Mutating a nanobody against a Pedobacter TerB family protein

Target, a TerB family tellurite resistance protein from Pedobacter: MLRRDLLTAEIKKLAEALARILHLKTEGKTEEADQKLLDLLQIEYNLTDADLQVMDETEFSAFLKASAFPAEKLDVLSQILYSIFDPAHSTPKNKSLAIKLGQTYQLLITEHRTINMINLDREDVVKKYLSTNS

Starting nanobody, numbered sequentially along its chain: QVQLVESGGGLVQAGGSLRLSCAASGITVSDYVMAWYRQDPGKQRALVARILIKGITFYDDSVKGRFTISRDNAKNTVHLQMNSLKPEDTAVYYCNAVSANARDEYWGQGTQVTVSS

All structures and outcomes here were computed, and none was measured in an experiment.

1. The first variant put arginine in place of Ala100 and tyrosine in place of Asn101, in the binder's CDR3 loop. Its predicted interface was less stable than that of the starting design, which remained the template. Ala100 had made a backbone hydrogen bond with target Ala50, while Asn101 only grazed target Asp49. The variant could not be placed reliably, so crowding by the larger side chains is only a guess.

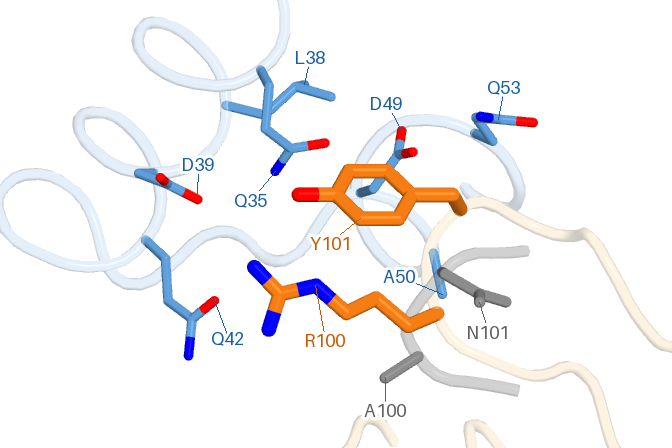
Arginine in place of Ala100 and tyrosine in place of Asn101, overlaid on the template's pose, with old side chains gray, new ones orange, and target residues including Asp49, Ala50 and Gln53 blue. These views use one predicted model apiece and draw its polar contacts as dashes; some don't hold up in repeat predictions, and the text doesn't count them.

2. Glutamine in place of Lys54 in CDR2, with isoleucine in place of Ala102 in CDR3, had a roughly neutral effect on predicted binding. Gln54 added a hydrogen bond to the backbone of target Asn46, while position 102 kept target Gln53 but lost Ala50. Gains and losses may have cancelled, and the template stayed.

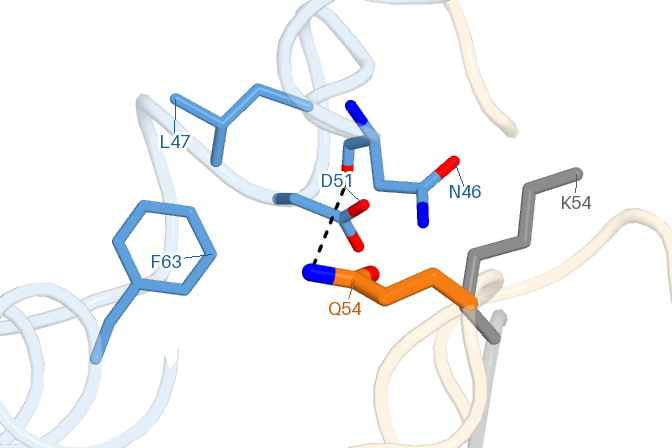
Glutamine in place of Lys54, near target Asn46 and Asp51.

3. Phenylalanine in place of Leu52, in CDR2, gave a far better modelled interface and was carried forward. Leucine had rested against only target Asp51, whereas the ring also reached Val54, Met55 and Glu59. The backbones of binder Ile53 and Lys54 gained hydrogen bonds to target Asp51. Covering this partly hydrophobic patch probably outweighed the losses, which included the backbone bond from binder Ala100.

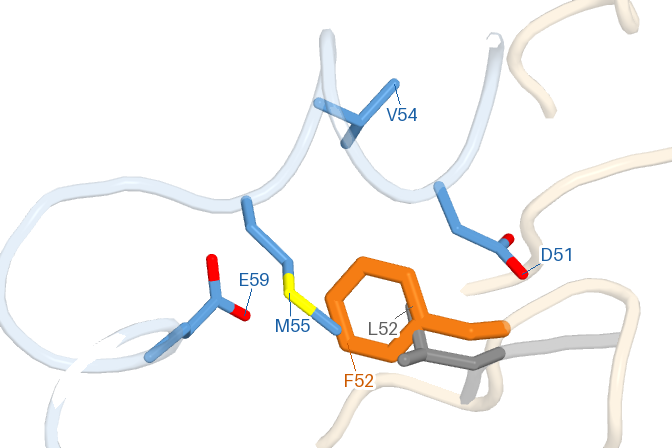
Phenylalanine in place of Leu52, with target Asp51, Val54, Met55 and Glu59.

4. With asparagine in place of Lys54 and methionine in place of Ile56, the nanobody was predicted to bind more strongly, and this became the template. Asn54 hydrogen-bonded to the backbone of target Asn46, giving up lysine's contacts with target Gln42 and Thr48. Met56 kept target Met55 and Phe63 and added Glu59, and binder Ala100 recovered its backbone bond. Either mutation could account for the gain.

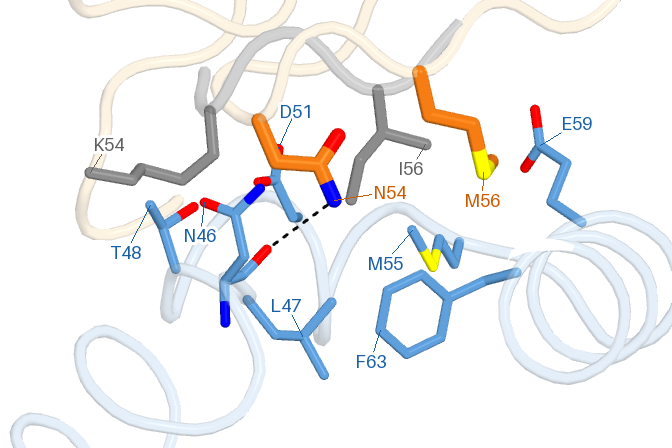
Asparagine in place of Lys54 and methionine in place of Ile56, with target Asn46, Met55, Glu59 and Phe63.

5. With tyrosine in place of Val33 in CDR1 and lysine in place of Phe52, the modelled hold on the target loosened greatly. Both original side chains had lain against target Val54, and the variant yielded no trustworthy pose. Added bulk or charge may have disrupted that hydrophobic contact.

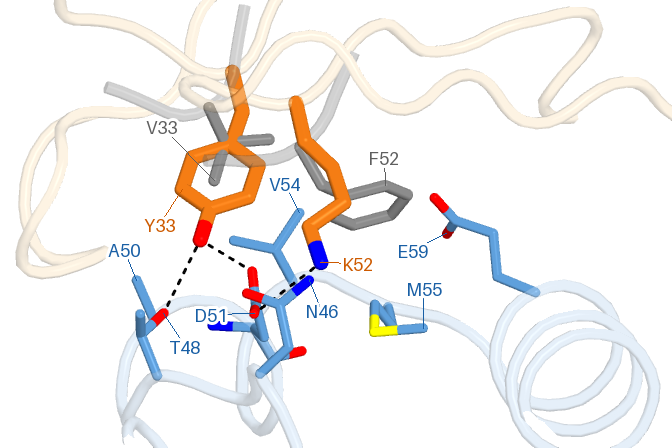
Tyrosine in place of Val33 and lysine in place of Phe52, near target Ala50, Asp51 and Val54.

6. Serine in place of Ala100 and proline in place of Ala102 appeared beneficial to predicted binding, and both joined the template. Position 100 traded its backbone hydrogen bond for packing against target Asp49 and Ala50. Pro102 left target Gln53 and had no consistent partner, while binder Arg50 gained packing against target Glu59. Proline may have stiffened the loop, but the contacts offer no clear explanation.

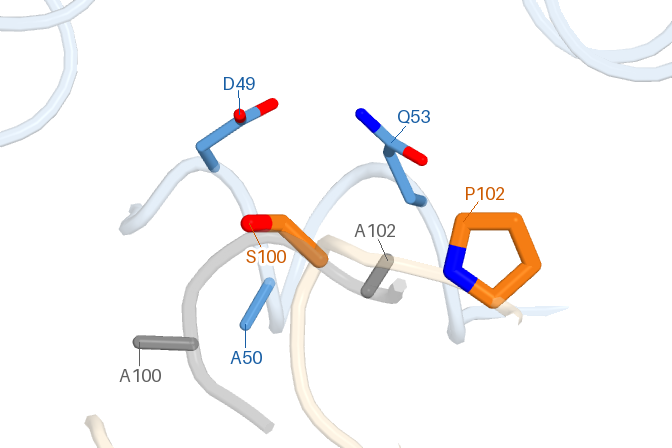
Serine in place of Ala100 and proline in place of Ala102, with the old binder overlaid on the new pose, near target Asp49, Ala50 and Gln53.

7. Lysine in place of Arg50 and asparagine in place of Phe58, both in CDR2, left the computed interface about as stable as before, and neither was kept. Lysine preserved the salt bridge to target Glu59. Asn58 lost the ring's contact with target Thr58 but hydrogen-bonded to that same glutamate, perhaps an even exchange.

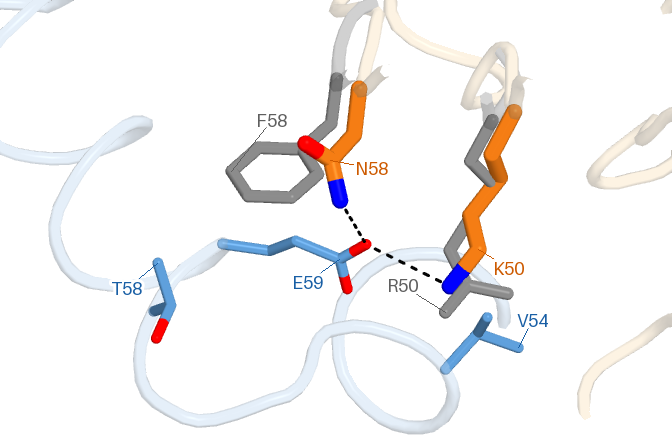
Lysine in place of Arg50 and asparagine in place of Phe58, with target Val54, Thr58 and Glu59.

8. The predicted effect of threonine in place of Ser99, in CDR3, was about neutral, and the template stood. Both residues merely brushed target Ala50 and Val54, so the extra methyl group probably had little to engage.

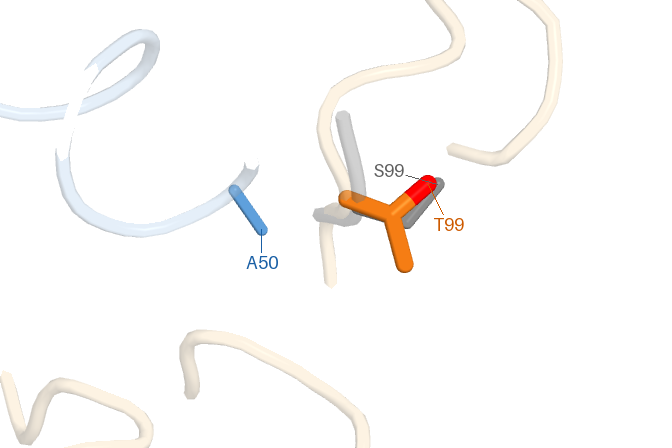
Threonine in place of Ser99, near target Ala50.

9. Lysine in place of Arg50, this time alone, gave a modelled interface about equal to the template's and was not adopted. Packing against target Val54 disappeared, but the salt bridge to target Glu59 survived. Positive charge therefore seemed to matter more here than side-chain shape.

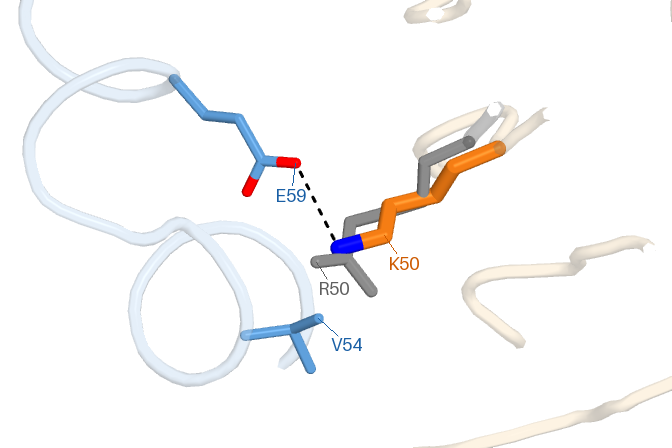
Lysine in place of Arg50, with target Val54 and Glu59.

10. Given leucine in place of Phe52 and methionine in place of Phe58, the nanobody was expected to bind far more weakly. Leu52 kept target Asp51 and Met55 but lost Val54 and Glu59, while position 58 exchanged target Thr58 for Ala62. The third variant suggests that losing the ring at 52 was costly, though Met58 may have contributed.

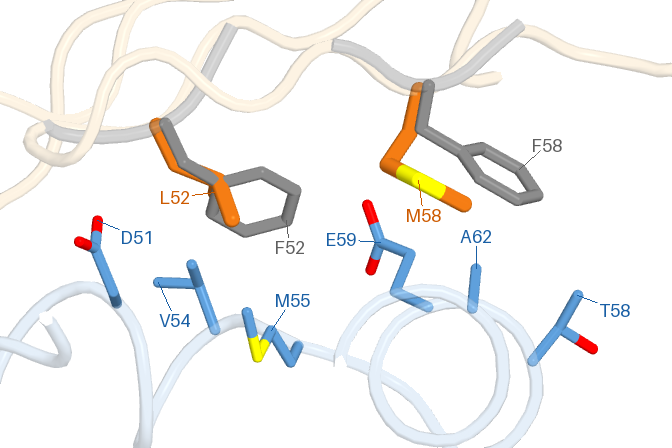
Leucine in place of Phe52 and methionine in place of Phe58, with target Val54, Met55, Glu59 and Ala62.

11. With tyrosine in place of Asn54 and methionine in place of Phe58, the predicted grip slackened sharply. Tyr54 reached target Met55 and Phe63 but lost the hydrogen bond to target Asn46, and Met58 lacked the contact with target Thr58. Binder Met56 lost the very two residues that tyrosine gained, suggesting competition for one surface.

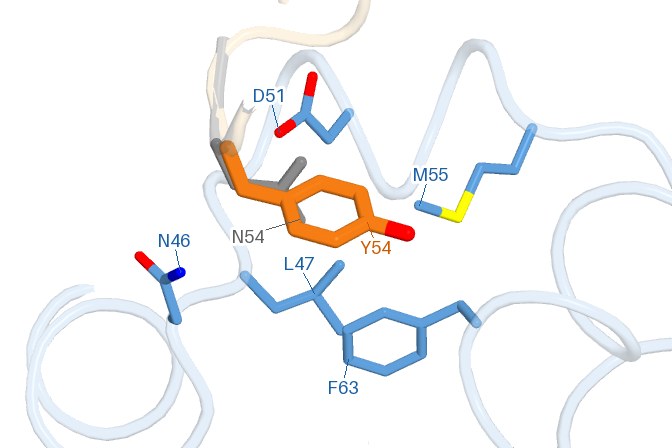
Tyrosine in place of Asn54, with target Asn46, Met55 and Phe63.

12. Histidine in place of Asn54 and threonine in place of Ser100 appeared detrimental to modelled binding. His54 gained a hydrogen bond to target Asp51 but lost the one to Asn46, and binder Met56 parted from target Met55. Thr100 added hydrogen bonds to target Asp49 and Ala50. New polar bonds may bring little net benefit, since they replace bonds to water.

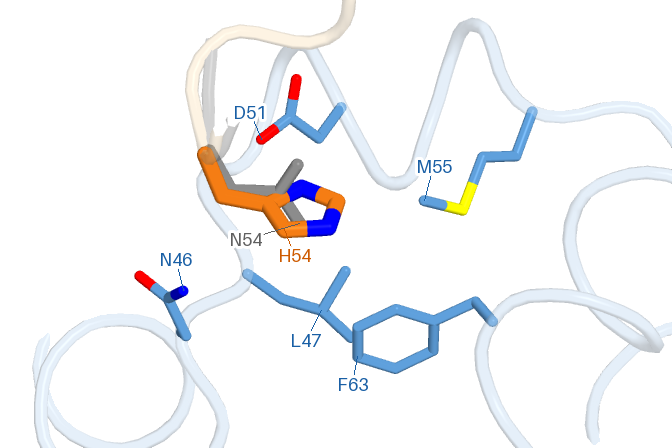
Histidine in place of Asn54, with target Asn46, Asp51 and Phe63.

13. Valine in place of Met56 made the predicted interface less stable. Valine retained target Phe63 but no longer touched Met55 or Glu59. Methionine's long, flexible side chain probably spanned a surface that a short, branched one could not.

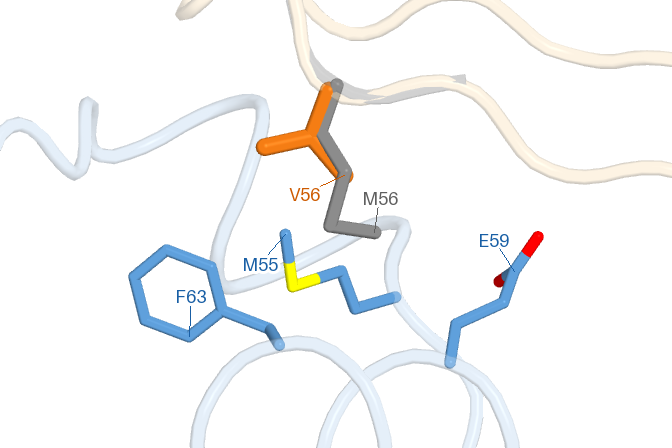
Valine in place of Met56, with target Met55, Glu59 and Phe63.

14. Serine in place of Val33 and alanine in place of Ser100 brought a large reduction in computed binding. Ser33 lost target Ala50, position 100 exchanged target Asp49 for Gln53, and binder Phe52 slipped off target Val54. A small polar residue at 33 may have undermined the hydrophobic packing, although neither mutation was tested alone.

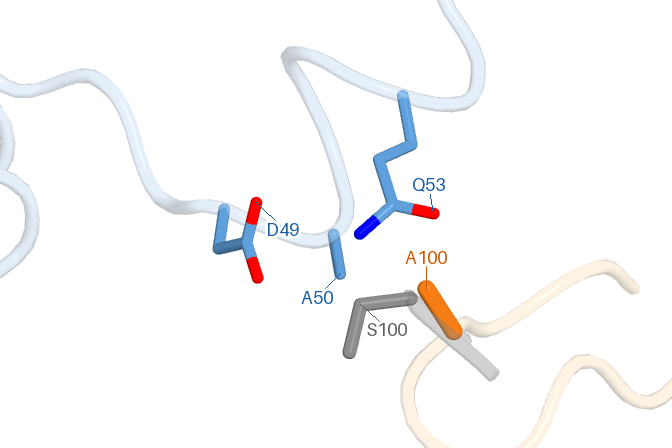
Alanine in place of Ser100, with target Asp49, Ala50 and Gln53.

15. Methionine in place of Val33 and tyrosine in place of Asn54 gave a far worse predicted interface. Val33 had nestled against target Ala50 and Val54, and Asn54 had bonded to target Asn46. Larger residues may fit these sites poorly, but no dependable pose emerged to show how.

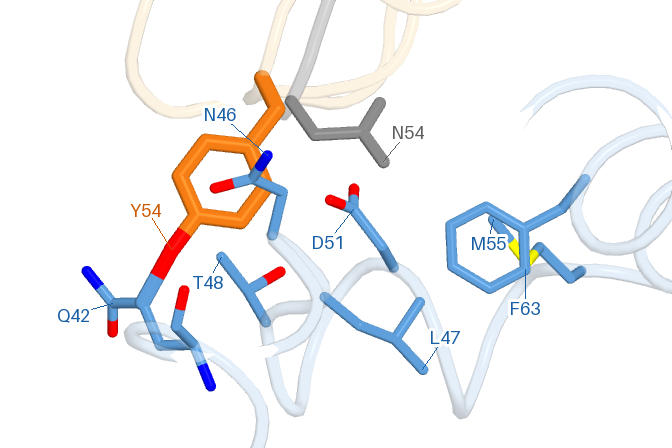
Tyrosine in place of Asn54, near target Asn46, Asp51 and Met55.

16. With tyrosine in place of Ile53, in CDR2, the nanobody was predicted to bind much more weakly. Tyrosine kept the contact with target Thr48 and the backbone hydrogen bond to target Asp51, but stopped packing against that aspartate. Binder Arg50 also lost its packing against target Glu59. These modest changes do not fully explain so large a drop.

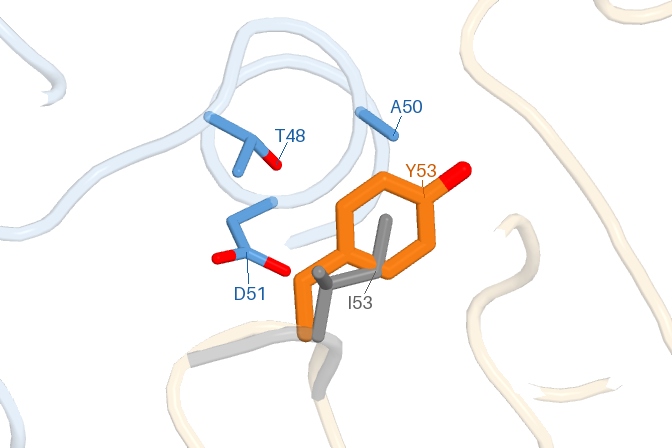
Tyrosine in place of Ile53, with target Thr48, Ala50 and Asp51.

The best design was the sixth variant, carrying Phe52, Asn54, Met56, Ser100 and Pro102. Its interface was modelled with confidence and predicted to be far better than the starting one.

Final sequence: QVQLVESGGGLVQAGGSLRLSCAASGITVSDYVMAWYRQDPGKQRALVARIFINGMTFYDDSVKGRFTISRDNAKNTVHLQMNSLKPEDTAVYYCNAVSSNPRDEYWGQGTQVTVSS

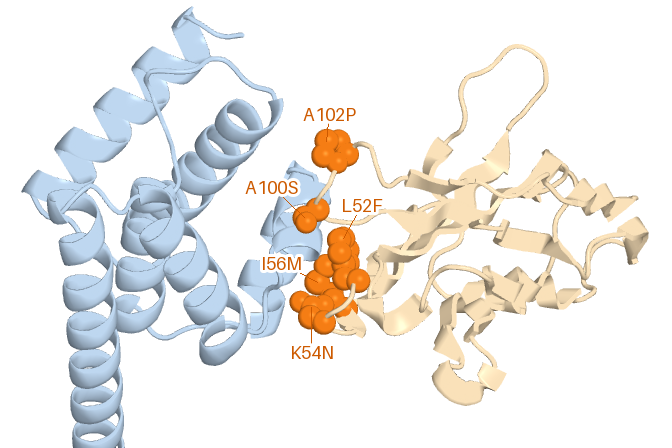
The final complex, with the target pale blue, the binder pale orange and side chains that differ from the start as orange spheres.

Against this target, the predictions favor an interface carried mainly by CDR2. The clearest preferences are phenylalanine at binder position 52, covering target Val54 and Met55, and a long hydrophobic side chain at 56, spanning target Met55, Glu59 and Phe63. They also favor isoleucine at 53, a compact hydrogen-bonding residue at 54 facing target Asn46, and arginine or lysine at 50 to pair with target Glu59. Position 58 accepted phenylalanine or asparagine. Evidence from paired mutations supports valine at 33 and serine at 100 with proline at 102, while binder Val98, never varied, adds contact with target Val54. The predictions argue against leucine at 52, tyrosine at 53 and valine at 56 and, less certainly, against lysine at 52, rings at 54, methionine at 58, bulk at 100 and 101, or replacing Val33.